Mutating a nanobody against a DUF1934 protein

The target was a DUF1934 domain-containing protein from Ligilactobacillus.

Target sequence: MENGIPVKVDVRTRQIQSGEKNDYSQKFDGRLSIKNQTLYLRYDESSEARVTFKVCEDDVYLSRKSGQMRLKLHFNENVKFETSYLTPYGAVELRCETDCFKFDYDRKVQSGSLTIDYRLFTGDEILGEYKIRLQFAA

Starting nanobody, numbered sequentially along the chain: QVQLQESGGGLVQPGGSLRLSCAASGFTFNVFEERWYRQAPGEEREFVAFIRIYSGRTNYADSVKGRFTISRDNGKNTLYLQMNSLKPEDTAVYFCVALPLYGGASWGQGTQVTVSS

The predicted pose of the binder on its target:
Amino acid sequence: MENGIPVKVDVRTRQIQSGEKNDYSQKFDGRLSIKNQTLYLRYDESSEARVTFKVCEDDVYLSRKSGQMRLKLHFNENVKFETSYLTPYGAVELRCETDCFKFDYDRKVQSGSLTIDYRLFTGDEILGEYKIRLQFAA
Amino acid sequence: QVQLQESGGGLVQPGGSLRLSCAASGFTFNVFEERWYRQAPGEEREFVAFIRIYSGRTNYADSVKGRFTISRDNGKNTLYLQMNSLKPEDTAVYFCVALPLYGGASWGQGTQVTVSS
Repeated sequence: MENGIPVKVDVRTRQIQSGEKNDYSQKFDGRLSIKNQTLYLRYDESSEARVTFKVCEDDVYLSRKSGQMRLKLHFNENVKFETSYLTPYGAVELRCETDCFKFDYDRKVQSGSLTIDYRLFTGDEILGEYKIRLQFAA
Repeated sequence: QVQLQESGGGLVQPGGSLRLSCAASGFTFNVFEERWYRQAPGEEREFVAFIRIYSGRTNYADSVKGRFTISRDNGKNTLYLQMNSLKPEDTAVYFCVALPLYGGASWGQGTQVTVSS
């Protein structure tokens, strides 16, 4: 039996590419659990890719696992999160700067939304601008 | 996740030109860089050029500088390689590659370029 309750997850992402907008919208069947006032939302993007959002009061942690590859990002408006990410083509030095973070959760209907706007950098170079708009409902 | 489709390969005489295209489809989220590689028979795959998706910054192998131009149409999600002043040494299968921040690189199937008189 999978942990948590089943939810429908609607994920919209926007990636900004030199003034052009690249939008994606996908729906998933996911699981929602709450432990020690921390909310966990989990869903599979594909048979090989699993996404987990861990939502705390002022922080959101994103984990994407695909095979043995793992990317973890920390979203907090007051934190410039830095990590070194190993890829088949070398190490990638990443800095994540959170421009906007908003989380709403309605306990009565076990539904909510997550808004994250962020930019990724390597050294002095911006790699991209991203917007995540996620909604989930039990 | 990302699906890549090359086109534009063929037979061309030395000194000629050819333009390769690579259309990207599927889930392209977090792709930050695209590259061209080439492989001649019996040789290892060789880097040709890259373009950074957000900034447009480019880089080229020394063997193609001044002759090849990598570019991208972000609206069409399509990568290009303009190859001018082609030489017999440029004969190879050319591959486009998408590099996401997570997961493995995605490769196209390749398109043959043959430069001979």

All structures and binding effects here were inferred by computation, not observed.

The first mutant changed the nanobody's Arg52 to Lys and Tyr102 to Arg, and it ranked far lower than the starting design. Arg52 had formed a salt bridge with target Glu125, while Tyr102 had hydrogen-bonded to target Arg64. The mutant could not be placed reliably, so repulsion between Arg102 and Arg64 was only a possible explanation.

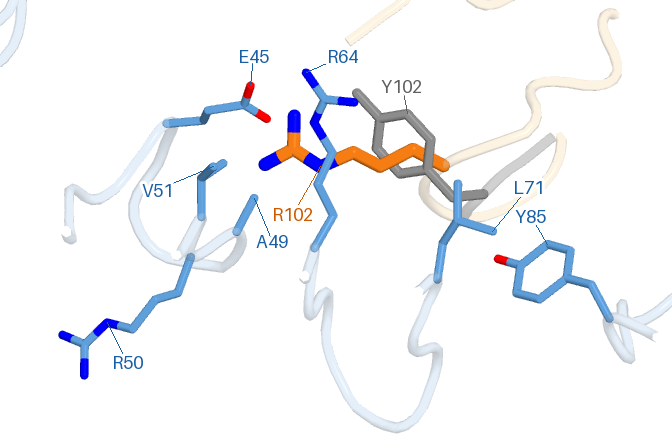
Tyr102 to Arg, overlaid on the earlier pose near target Glu45, Arg64 and Leu71, with the old side chain gray, the new one orange and target residues blue. These views use one predicted model apiece and draw its polar contacts as dashes; the text goes by what most predictions agree on, which may be fewer bonds.

With Arg57 to His and Leu101 to Val, predicted affinity fell. Histidine, shorter and mostly uncharged, gave up the salt bridge to target Glu125. Valine still met target Leu120 but lacked the backbone hydrogen bond to Tyr85. Either loss could have mattered.

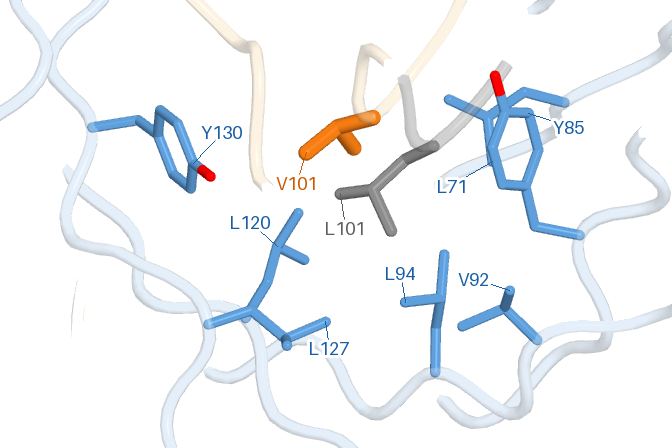
Leu101 to Val, among target Tyr85, Leu94 and Leu120.

Tyr102 to Asn with Ala105 to Gly brought a predicted gain, and this mutant became the incumbent. Neither new residue held a lasting contact. Instead the nanobody repositioned, its Val31 backbone bonding to target Tyr130 and its Phe32 reaching target Leu94. Smaller CDR3 side chains may have allowed a better overall fit.

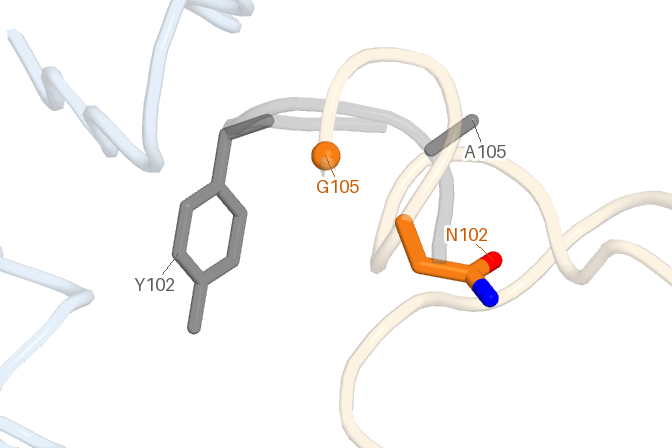
Tyr102 to Asn and Ala105 to Gly, with the old binder overlaid on the new pose and no target residue near enough to draw.

Changing Ile53 to Leu and Tyr54 to Ile lowered predicted affinity sharply. In CDR2, Leu53 kept touching target Gln17 but no longer bonded to Ser18. Ile54 lost the tyrosine's contacts with target Ile16, Ile126 and Glu129. A looser hold on these strands was a plausible cause.

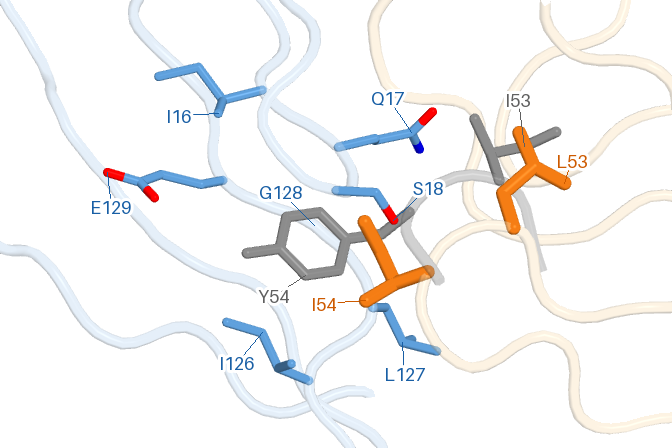
Ile53 to Leu and Tyr54 to Ile, beside target Ile16 to Ser18 and Ile126 to Glu129.

The mutant carrying Phe27 to Asp and Arg52 to Leu was predicted to bind more weakly. Phe27 had rested against target Tyr24, Ser25 and Gln26, whereas aspartate found no stable partner. Leu52 still lay against target Glu125 and Leu127 but could not form a salt bridge, and the nanobody moved.

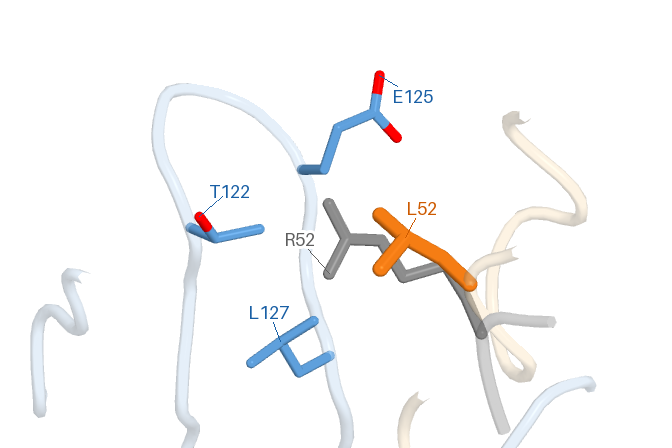
Arg52 to Leu, near target Thr122, Glu125 and Leu127.

Phe29 to Pro and Pro100 to Ser raised predicted affinity greatly, making a new incumbent. Pro29 retained only target Tyr24 from the phenylalanine's broad patch. Ser100 kept a backbone bond to target Tyr85 but shed the proline's packing. As the nanobody resettled, its Phe32 reached Tyr85, its Arg35 bonded to the backbone of target Tyr89, and its Ser55 to target Glu125. Stiffening CDR1 while freeing CDR3 may have permitted this, though neither mutation was tested alone.

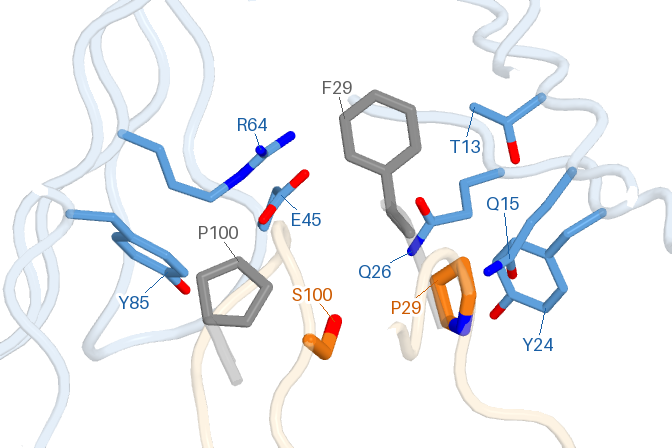
Phe29 to Pro and Pro100 to Ser, with target Tyr24, Arg64 and Tyr85.

A large predicted loss followed Arg52 to Lys and Val97 to Gly. Lysine kept the charge yet hardly reached target Glu125 or Leu127, suggesting that arginine's length and broad tip mattered. Glycine removed the side chain that had leaned on target Tyr89, and the nanobody's Ser106 lost its bond to that residue.

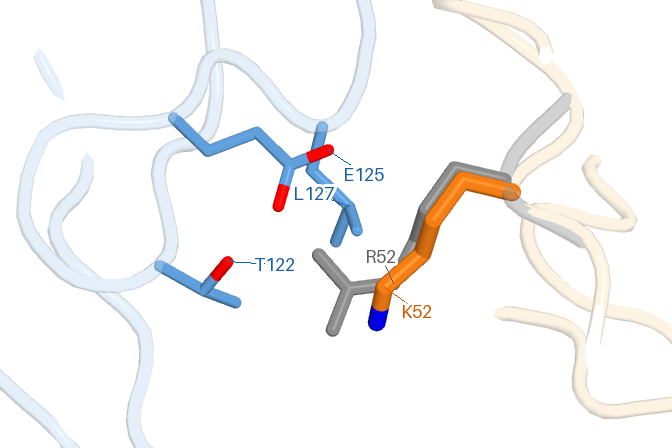
Arg52 to Lys, near target Glu125 and Leu127.

Predicted affinity decreased steeply with Val97 to Arg and Gly103 to Ile. Arg97 added a hydrogen bond to target Tyr89, and Ile103 touched Met69 and Tyr89. However, the backbone bonds from Gly103 to target Tyr85 and from Ser106 to Tyr89 disappeared, perhaps because the extra bulk displaced CDR3.

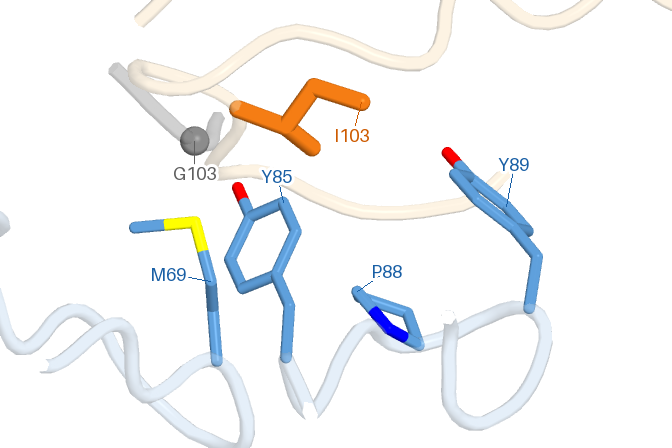
Gly103 to Ile, beside target Met69, Tyr85 and Tyr89.

Tyr54 to Phe, paired with Ser100 to Pro, ranked far below the incumbent. Phenylalanine preserved most of the ring's contacts but had no hydroxyl for target Glu129. The restored proline lay against target Leu71 and Tyr85 without the serine's backbone bond. The nanobody also changed position, undoing its recently acquired contacts of Phe32 with Tyr85 and Ser55 with Glu125.

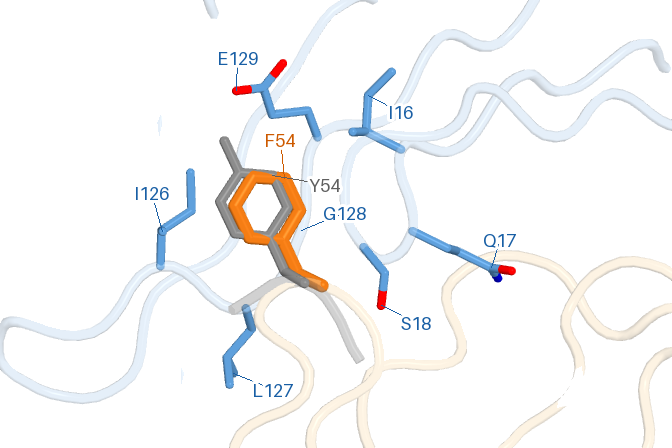
Tyr54 to Phe, among target Ile16, Ser18, Leu127 and Glu129.

After Leu99 to Ile and Asn102 to Phe, the nanobody was predicted to bind much more weakly. Position 99 still touched target Tyr89. Asn102 had by then acquired a hydrogen bond to target Glu45, which phenylalanine exchanged for Leu71 contact and a backbone bond to Arg64. CDR2 lost contacts too, so the ring may have disturbed the wider fit.

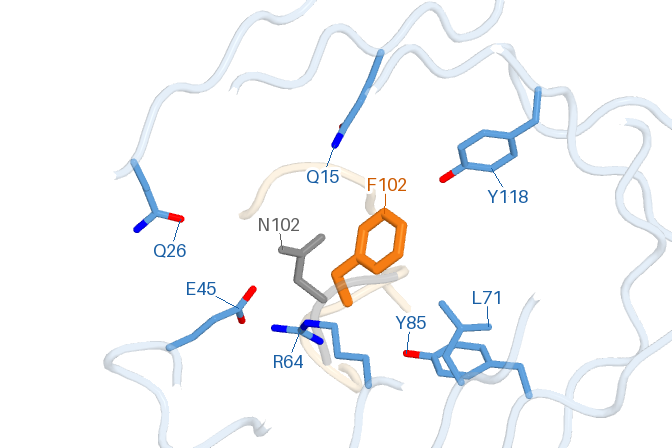
Asn102 to Phe, near target Glu45, Arg64 and Leu71.

Tyr54 to Glu with Gly103 to Ser left predicted affinity essentially unchanged, and the incumbent stayed. Glutamate lost target Glu129 but kept Gln17, Ile126 and Leu127, and hydrogen-bonded with Ser18. Ser103 merely grazed target Met69 and Tyr85. The new bonds may have offset the losses; evidently a ring at 54 was not indispensable.

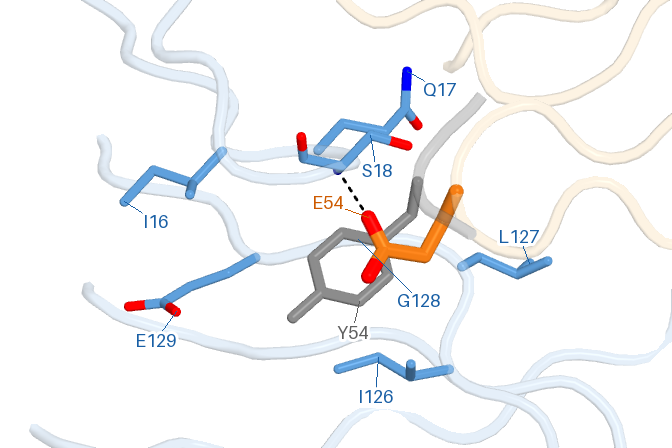
Tyr54 to Glu, beside target Gln17, Ser18, Ile126 and Leu127.

Mutating Phe32 to Glu and Gly105 to Ile produced a large predicted loss. Phe32 had occupied a greasy patch of target Tyr85, Val92 and Leu127, which the charged glutamate abandoned to bond with Tyr130. Ile105 added contacts around target Tyr89, but the nanobody's Arg35 and Val97 lost theirs, possibly through crowding.

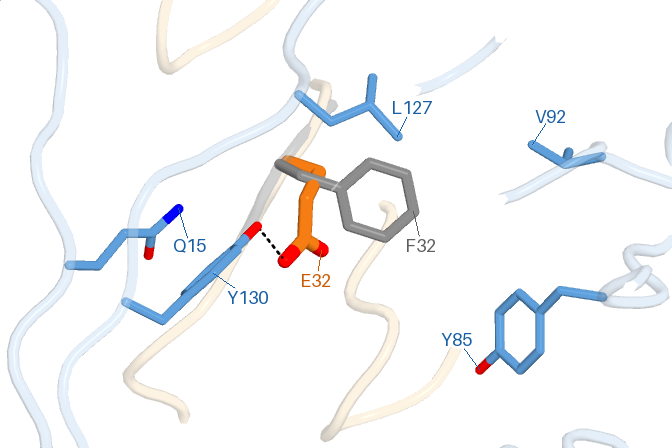
Phe32 to Glu, among target Tyr85, Val92, Leu127 and Tyr130.

For Tyr54 to Arg with Asn102 to Phe, predicted affinity again fell a long way. Arginine bonded to the backbone of target Ile16 but lost Gln17, Gly128 and Glu129. Phe102 once more forfeited the bond to target Glu45. Its presence in two poorly ranked mutants cast suspicion on it, without isolating its effect.

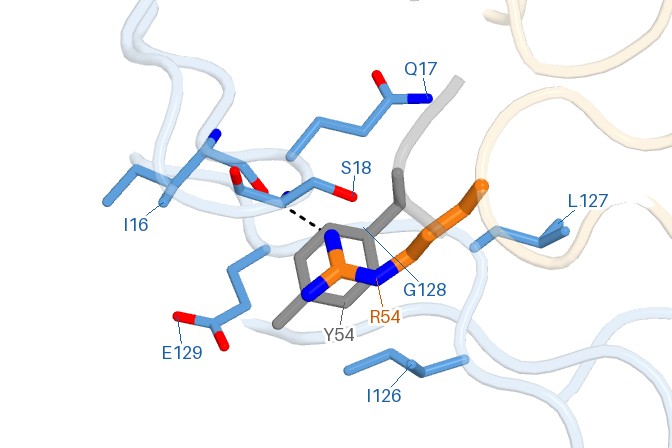
Tyr54 to Arg, near target Ile16, Ile126 and Leu127.

The combination of Asn30 to Leu and Asn102 to Gln ranked about level with the incumbent, which was retained. Leucine kept the backbone bond to target Gln15 and extended to Thr13 and Tyr24. Glutamine stayed against target Arg64 and bonded to Gln26 instead of Glu45. One amide apparently substituted for the other, and the added packing brought no net benefit.

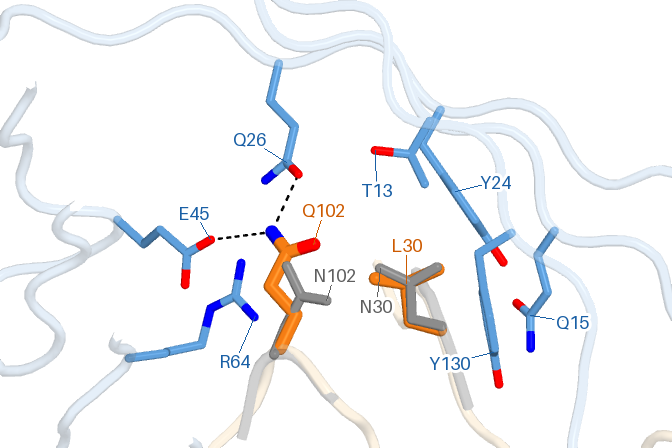
Asn30 to Leu and Asn102 to Gln, with target Gln15, Tyr24, Gln26 and Glu45.

Arg35 to Tyr and Val97 to Tyr decreased predicted affinity greatly. Tyr35 offered nothing in place of arginine's bond to the backbone of target Tyr89. Tyr97 touched that residue, but the nanobody's Leu99 and Ser106 no longer did, suggesting that the larger ring disrupted the cluster around it.

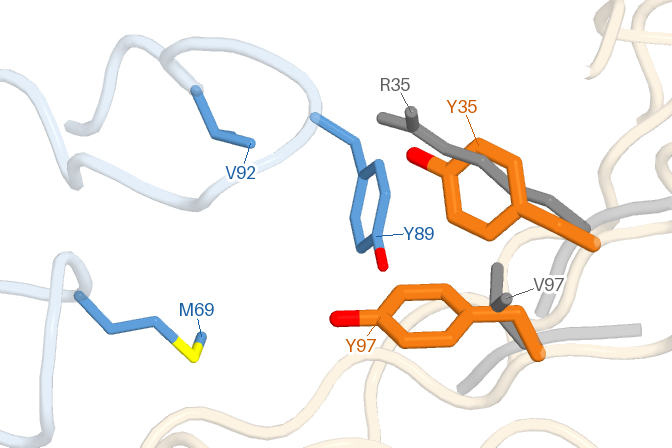
Arg35 to Tyr and Val97 to Tyr, near target Met69, Tyr89 and Val92.

The best design overall therefore carried Phe29 to Pro, Pro100 to Ser, Tyr102 to Asn and Ala105 to Gly. It ranked far higher than the start, with a confidently predicted interface.

Final sequence: QVQLQESGGGLVQPGGSLRLSCAASGFTPNVFEERWYRQAPGEEREFVAFIRIYSGRTNYADSVKGRFTISRDNGKNTLYLQMNSLKPEDTAVYFCVALSLNGGGSWGQGTQVTVSS

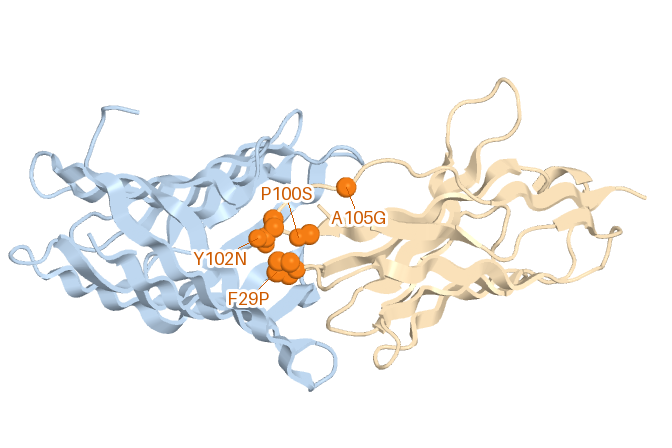
The final complex, with the target pale blue, the binder pale orange and side chains differing from the start as orange spheres.

For this target, the predictions favored aromatic binder residues at 27, against target Tyr24, and at 32, against target Tyr85, Val92 and Leu127. They favored arginines at 52 and 57 to pair with target Glu125. Binder Tyr54 spanned the strands around target Gln17 and Leu127, although glutamate was tolerated there. Around target Tyr89, the preferred arrangement was binder Arg35 for a hydrogen bond, with Val97 and Leu99 for packing.

The favored loops had proline at 29, serine at 100, leucine at 101, a neutral amide at 102 near target Glu45 and Arg64, and small residues at 103 and 105. Because mutations came in pairs, each preference remained tentative. The predictions argued against shortening the arginines, putting acids at 27 or 32, placing a ring or positive charge at 102, emptying or enlarging position 97, and crowding CDR3 with bulk that cost its backbone bonds.